Researcher: The starting design is a nanobody against an HPt domain-containing protein from Candidatus Roizmanbacteria.

The target sequence is MPVDLNEYKQLYLETASDKLSEMTDLLSAVEQRHDPKAQADFHRLAHSIKSQSLVMGYYQLGLAGKILEALFRAVQKDQIKLDTNIFEIIKKTLNAMNQSLISIQSQQGELNLSHEIQSLEEHTKIRLLDP

The nanobody sequence is QVQLVESGGGLVQAGGSLRLSCAASGYTDSIAIMGWYRQAPGKERELVAGIFIGDGSAYYADSVKGRFTISRDNAKNTVYLQMNSLKPEDTAVYYCAAVVEGEEFESYWGQGTQVTVSS

Predicted structure:
């Protein structure tokens, strides 16, 4: 009998919600203290969101995770500096991702996150192969 | 081609503890999720606990929260189910399952291990 991925929906929703909450706290630490550990932890959580969202078939959340992962990888390598505008866009993106989790929980499916992803691409010059 | 082998089942008194193991072998690098299911006589198979292998994030059915813990040892390609405060209602065959990431997601099941909780 094949495994029904819908049985793992609550695994995904609960743990993704926790990850996004932690990422919000980490973003504050990066903004206020330029904390390198917070940068690395944010990158790790973005990678998990990307991977786990794609496994569950949540393509938009996966792409949002992918651009956040790429952004923080570049920040860790000193290839991008986060300014006030980029911090605000990241905050809006995390909020939109949380709203998408609420929409999934309400059986309305994930939200379209293309505007948030495009805003990050435009302000960071990161381009995804499949945005 | 993933093979799953459960172990650790047996007979235990109510209030007791057991630890189940599920060892994965074969092409294990693409395993994304592992889960423990149980099936009692005359009932449908139900998910008891699940884990994302990559980061260890875990989920539990309401009936086992606070009593059961799923964990992983990626070096051994093994997940565990620590079952505490066992009740007769936990009596079932416990099955390990794995979801493998790929172009089409594939799933694999173990053979099952019997857990019997006597009152």
């Amino acid at each position: 009998m094949p495994v029904d991925l819908n049985e793992y929906k609550q695994l995904y929703l609960e743990t993704a919600s926790d990850k996004l909450s932690e990422m919000t706290d980490l973003l504050s630490a990066v903004e206020q203290r330029h904390d390198p550990k917070a940068q690395a932890d944010f990158h790790r959580l973005a990678h998990s969101i990307k991977s786990q969202s794609l496994v569950m078939g949540y393509y938009q959340l996966g792409l949002a995770g992918k651009i956040l992962e790429a952004l923080f990888r570049a920040v860790q390598k000193d290839q991008i500096k986060l300014d006030t505008n980029i911090f605000e866009i990241i905050k809006k993106t995390l909020n939109a991702m949380n709203q998408s989790l609420i929409s999934i929980q309400s059986q309305q499916g994930e939200l379209n996150l293309s505007h948030e992803i495009q805003s990050l691409e435009e302000h960071t010059k990161i381009r995804l192969l499949d945005p | 081609q993933v093979q799953l082998v459960e172990s650790g089942g047996g007979l235990v008194q109510a209030g007791g503890s057991l630890r189940l193991s599920c060892a994965a072998s074969g092409y294990t690098d693409s395993i994304a999720i592992m889960g423990w299911y149980r099936q009692a006589p005359g009932k449908e198979r139900e998910l008891v606990a699940g884990i994302f292998i990559g980061d260890g994030s875990a989920y539990y059915a309401d009936s086992v929260k606070g009593r059961f813990t799923i964990s992983r040892d990626n070096a051994k390609n093994t997940v565990y189910l620590q079952m505490n405060s066992l009740k007769p209602e936990d009596t079932a065959v416990y099955y390990c399952a794995a979801v493998v990431e790929g172009e089409e997601f594939e799933s694999y099941w173990g053979q099952g291990t019997q857990v019997t909780v006597s009152s």

How does it sit?

Modeller: The structures and binding effects here all come from prediction, with no laboratory measurement behind them. Numbering is sequential along each chain, without an antibody scheme. CDR2 lies against the target's helices, with F52 on target L11, Y12 and Q52, and D55 forming a salt bridge with target K19. Binder I33 touches target Y8 and V55, while framework Y37 and L47 meet target E7 and Y8. Binder V99, S107 and W109 hold the target's N-terminal stretch.

Researcher: Does A32L/F52R/A97S reduce the binder's affinity?

Modeller: Yes, predicted affinity falls sharply, and no reliable pose emerges. Originally, binder A32 rests on target V55 and A97 grazes target V3. Arginine at 52 would bring a charge into the largely hydrophobic patch under the phenylalanine, a plausible cause, though the substitutions cannot be separated.

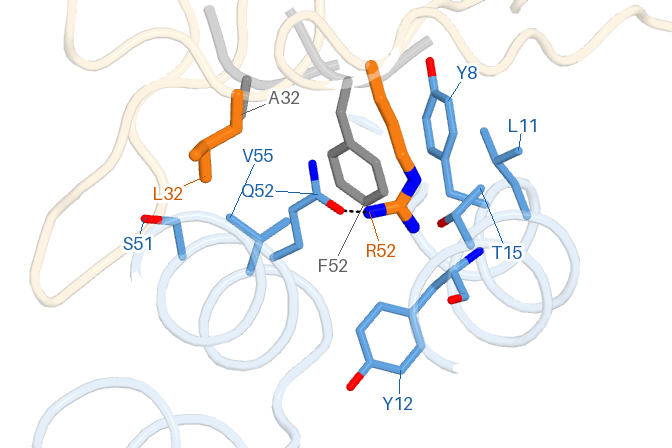
F52R and A32L near target L11, Y12, Q52 and V55, with old side chains gray, new ones orange and target residues blue. Each close-up shows one of several predicted models, with close polar atoms joined by dashes; the text follows the consensus of the predictions, so the two can differ.

Researcher: Does the A32G/S57P candidate bind more tightly than the starting design?

Modeller: Yes, it is predicted to. Glycine largely gives up the contact with target V55, while binder F52 gains target V55 and M56. Proline sacrifices serine's hydrogen bond to target K19 but packs against target L11 as well as T15. Binder D55 trades its bond to target Q52 for a salt bridge with target R44. Better hydrophobic packing may explain the gain, which belongs to the pair. This becomes the parent sequence.

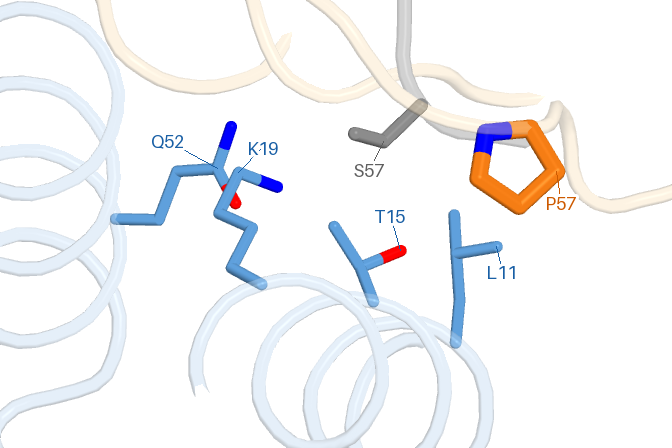
S57P beside target L11, T15, K19 and Q52.

Researcher: Does G35I weaken or strengthen the association?

Modeller: It weakens it greatly in the model. Glycine in CDR1 hardly reaches target Y8, whereas isoleucine presses against it. Binder Y37 loses its hydrogen bond to that tyrosine, which bonds to the backbone of binder G50 instead, and binder L47 leaves target E7. The branched side chain probably takes space the tyrosine needs.

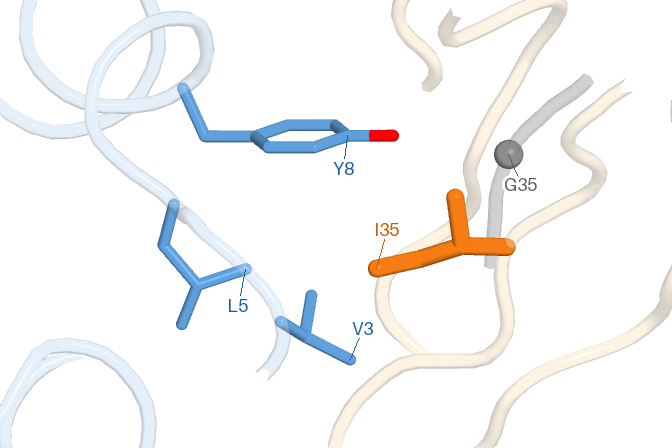
G35I with target V3, L5 and Y8.

Researcher: Is the interaction likely to be reinforced by G50K/Y59I?

Modeller: No, it is likely to be badly undermined, with no dependable pose predicted. In the parent, both CDR2 residues lightly touch target L11, and G50 also borders target Y8. A long, charged lysine may not fit there, although the change at 59 could contribute.

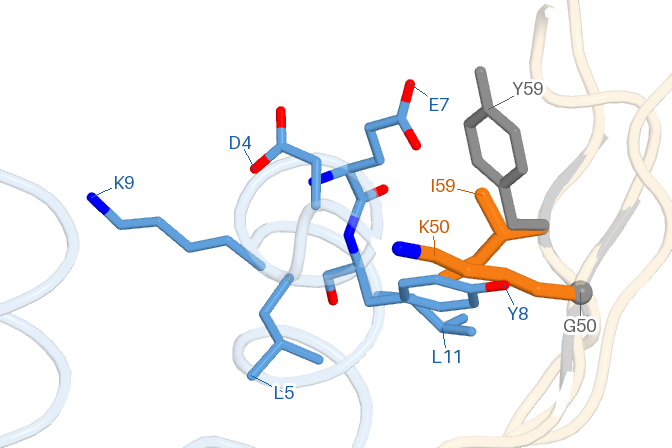
G50K and Y59I laid onto the parent's pose, near target E7, Y8 and L11.

Researcher: Say what A58T does to the interaction.

Modeller: It tightens the predicted interaction. Alanine and threonine both merely brush target L11, so direct contact doesn't explain it. Binder D55 regains its hydrogen bond to target Q52 and loses the bridge to target R44, and binder E101 leaves target L54. Threonine suits beta strands and may subtly settle CDR2. A58T joins the parent sequence.

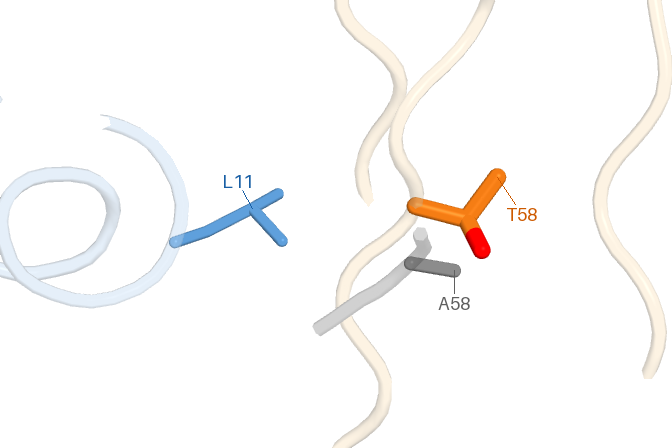
A58T next to target L11.

Researcher: Imagine a version differing from the parent only by I33A/S107N. How would its affinity compare?

Modeller: Its predicted affinity is much lower. Alanine scarcely reaches target Y8 and V55, both of which isoleucine packs against. Asparagine in CDR3 touches target P2 and V3 but lacks serine's hydrogen bond to the V3 backbone. Either loss could matter.

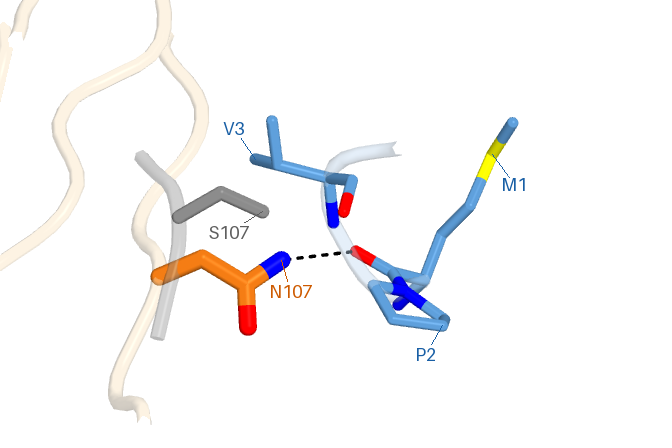
S107N beside target M1, P2 and V3.

Researcher: Does G32A/P57R/E103D reduce affinity?

Modeller: Yes, the predicted drop is large, and the model finds no convincing pose. Arginine replaces the proline lying on target L11 and T15, putting positive charge near target K19, which may be unfavorable. Alanine also restores a methyl group near target V55, and binder E103 has little contact to lose. No single cause is isolated.

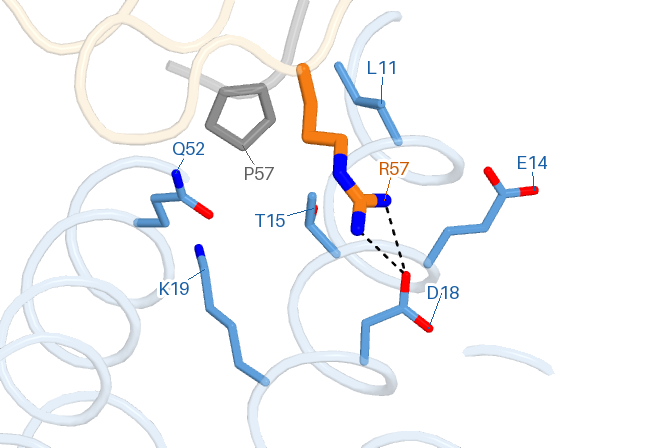
P57R among target L11, T15, D18 and K19.

Researcher: Does the G32A/D55E candidate bind more tightly than the parent?

Modeller: No, predicted binding is far weaker. Binder D55 bridges to target K19 and hydrogen-bonds to target S48 and Q52. Glutamate, one carbon longer, loses those bonds and pairs with target R44 instead, suggesting that reach matters as well as charge. Alanine 32 also settles on target V55 while binder V99 and E101 come off it, so both substitutions are suspects.

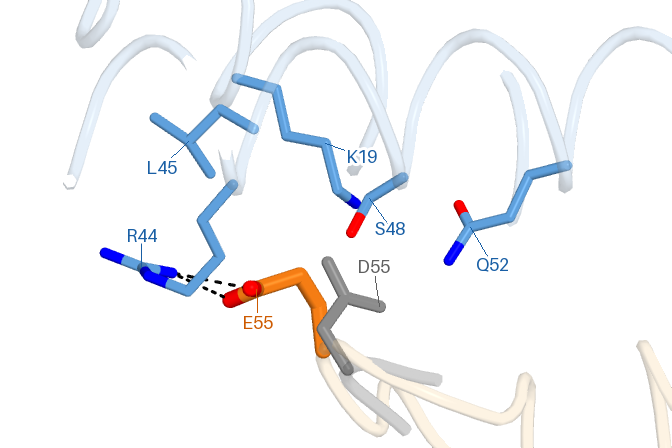
D55E with target K19, R44, S48 and Q52.

Researcher: Does D55V/F105G/S107H weaken or strengthen the association?

Modeller: The prediction is a severe weakening. Valine cannot make aspartate's bonds to target K19, S48 and Q52. Glycine removes the ring that lies on target L5, and histidine bonds to the backbone of target M1 instead of V3. With separate parts of the interface disturbed together, the loss cannot be apportioned.

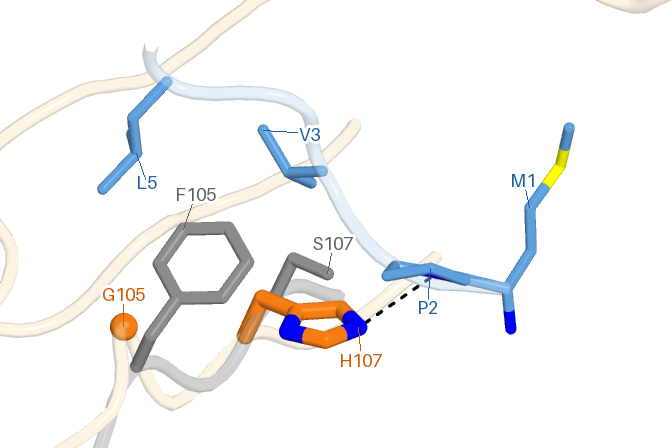
S107H and F105G near target M1, P2, V3 and L5.

Researcher: Is E104P likely to reinforce the interaction?

Modeller: No, predicted binding stays about the same. Neither residue keeps steady contact with the target, though neighboring binder E101 shifts from target S51 to L54. CDR3 appears to tolerate proline here, but the parent keeps glutamate.

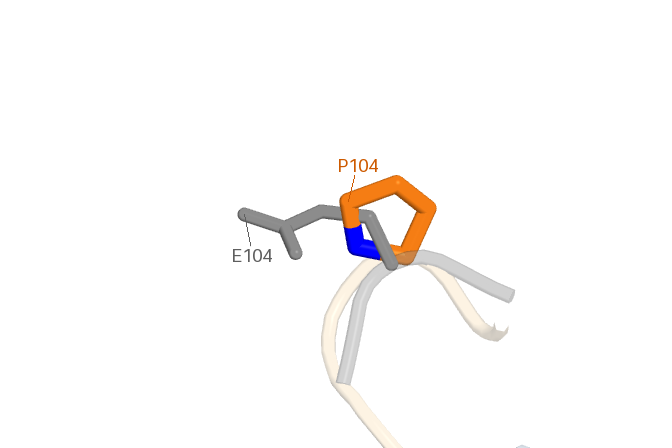
E104P, with no target residue close enough to be drawn.

Researcher: Say what I51Y/F52R/P57N does to the interaction.

Modeller: It loosens the predicted interaction and changes the pose. Binder F52 and P57 normally cover the helical patch around target L11. Here arginine forms a salt bridge with target E7, asparagine lies on target M1, and tyrosine 51 skims target V3, where isoleucine skimmed Y8. The new salt bridge apparently cannot compensate for the abandoned packing.

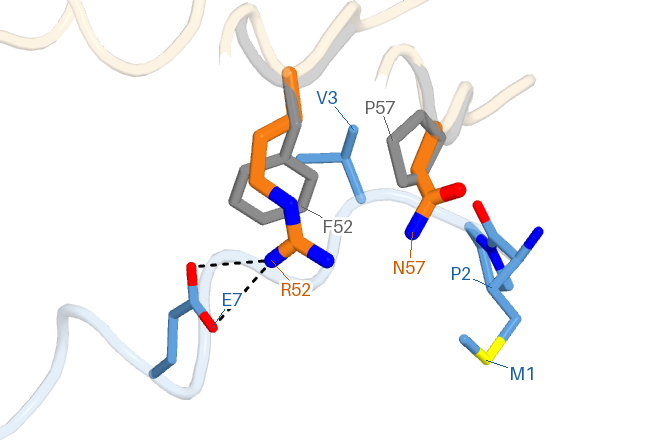
F52R and P57N near target M1, P2, V3 and E7, with the old binder laid onto the new pose.

Researcher: Suppose the parent changes only by D55F/E101F. How would affinity compare?

Modeller: It is expected to be far lower. Phenylalanine 55 only grazes target R44, H47, S48 and Q52, with none of aspartate's polar bonds. Phenylalanine 101 keeps target V55 but loses S51. An aromatic ring seems a poor match for the polar site at 55, though the second ring may share responsibility.

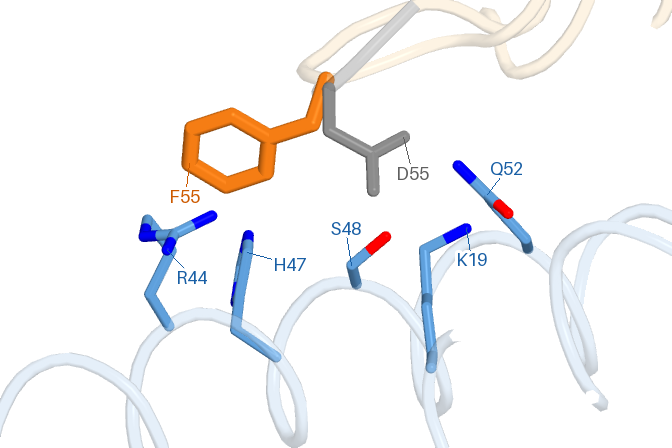
D55F among target K19, R44, H47, S48 and Q52.

Researcher: Does I33V reduce affinity?

Modeller: Yes, it lowers predicted affinity. Valine still packs against target Y8 but no longer against target V55, and binder Y37 loses its hydrogen bond to Y8. Isoleucine's extra carbon probably lets it span both target residues, consistent with the earlier alanine candidate.

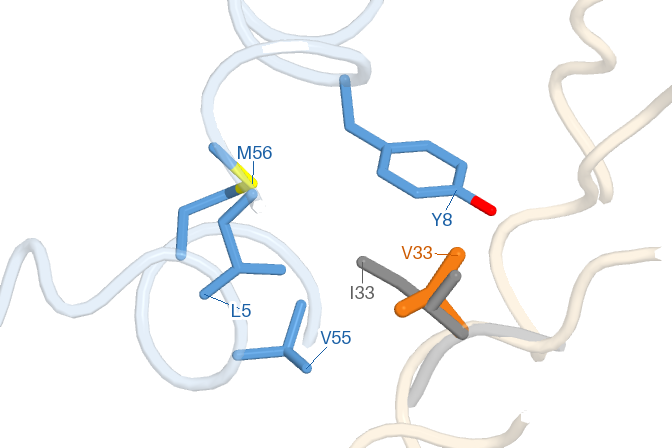
I33V with target L5, Y8, V55 and M56.

Researcher: Does the S107M candidate bind more tightly than the parent?

Modeller: No, modelled binding is weaker. Methionine keeps the contact with target V3 but not serine's hydrogen bond to its backbone, and binder W109 loses its bond to the backbone of target M1. This exposed stretch of target backbone seems to prefer a short polar partner.

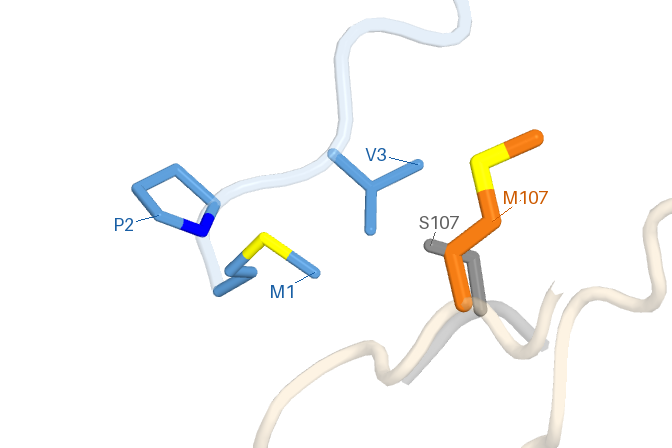
S107M beside target M1, P2 and V3.

Researcher: Does G50P/F52L weaken or strengthen the association?

Modeller: It weakens the predicted association considerably. Leucine retains target L11, Y12 and Q52 but misses Y8, V55 and M56, which phenylalanine also reaches. Proline 50 now presses on target Y8 and L11, while binder P57 loses L11. Crowding at 50, reduced coverage at 52, or both could be responsible.

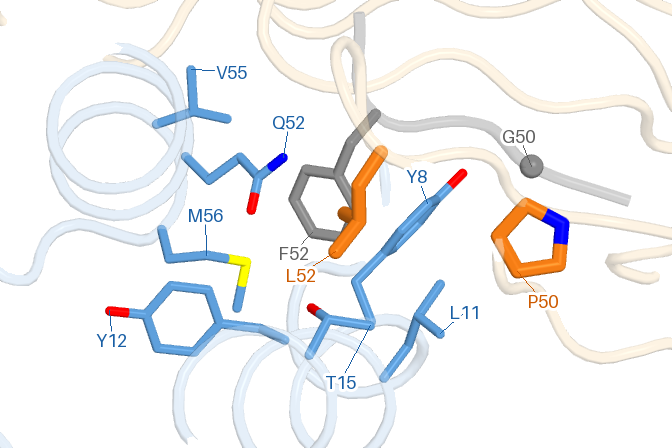
F52L and G50P with target Y8, L11, Y12, Q52, V55 and M56.

Researcher: Is the interaction likely to be reinforced by E101P/E104P/S107D?

Modeller: Yes, the model predicts reinforcement. Proline 101 packs on hydrophobic target L54 and V55, where glutamate touched S51 and V55. Aspartate 107 keeps the hydrogen bond to the target V3 backbone and adds contact with target P2. Proline 104 has no steady contact and was neutral alone, so the other two are likelier contributors, though neither is isolated. Binder Y37 loses its bond to target Y8 here too, so that bond appears dispensable. All three substitutions are kept.

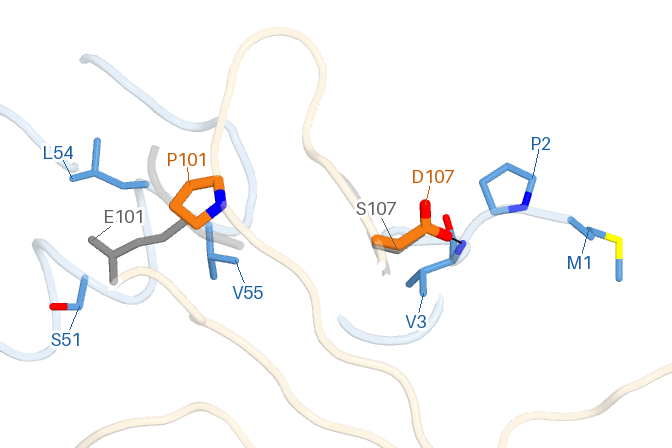
S107D and E101P with target P2, V3, S51, L54 and V55.

Researcher: Which design is best overall?

Modeller: The one carrying A32G/S57P/A58T/E101P/E104P/S107D. It is predicted to bind far better than the starting design, with a confidently modelled interface.

Its sequence is QVQLVESGGGLVQAGGSLRLSCAASGYTDSIGIMGWYRQAPGKERELVAGIFIGDGPTYYADSVKGRFTISRDNAKNTVYLQMNSLKPEDTAVYYCAAVVPGEPFEDYWGQGTQVTVSS

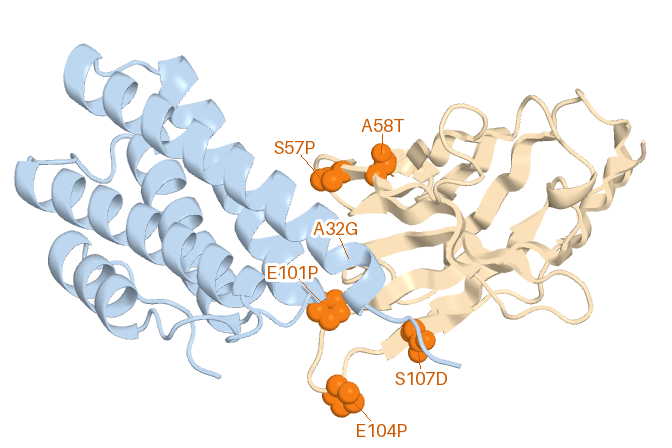
The whole final complex, with the target pale blue, the binder pale orange and side chains that differ from the start as orange spheres.

Researcher: What does this target want from a binder?

Modeller: The predictions favor hydrophobic coverage of its helices: an aromatic ring at binder 52 spanning target Y8, L11, Y12, V55 and M56, isoleucine at 33 reaching target Y8 and V55, and compact prolines at 57 and 101. Binder L47, V99, F105 and W109 extend that packing toward the target's N-terminus. They also favor aspartate at binder 55 for target K19, S48 and Q52, and serine or aspartate at 107 to bond with the target V3 backbone. Threonine at 58 helps, apparently indirectly, and glycine at 32 accompanies the better designs.

They argue against bulk at binder 35, shortening 33 and losing the backbone bond made by 107. On evidence from combined substitutions only, it also seems best to avoid enlarging G50, placing arginine at 52 or 57, or replacing D55.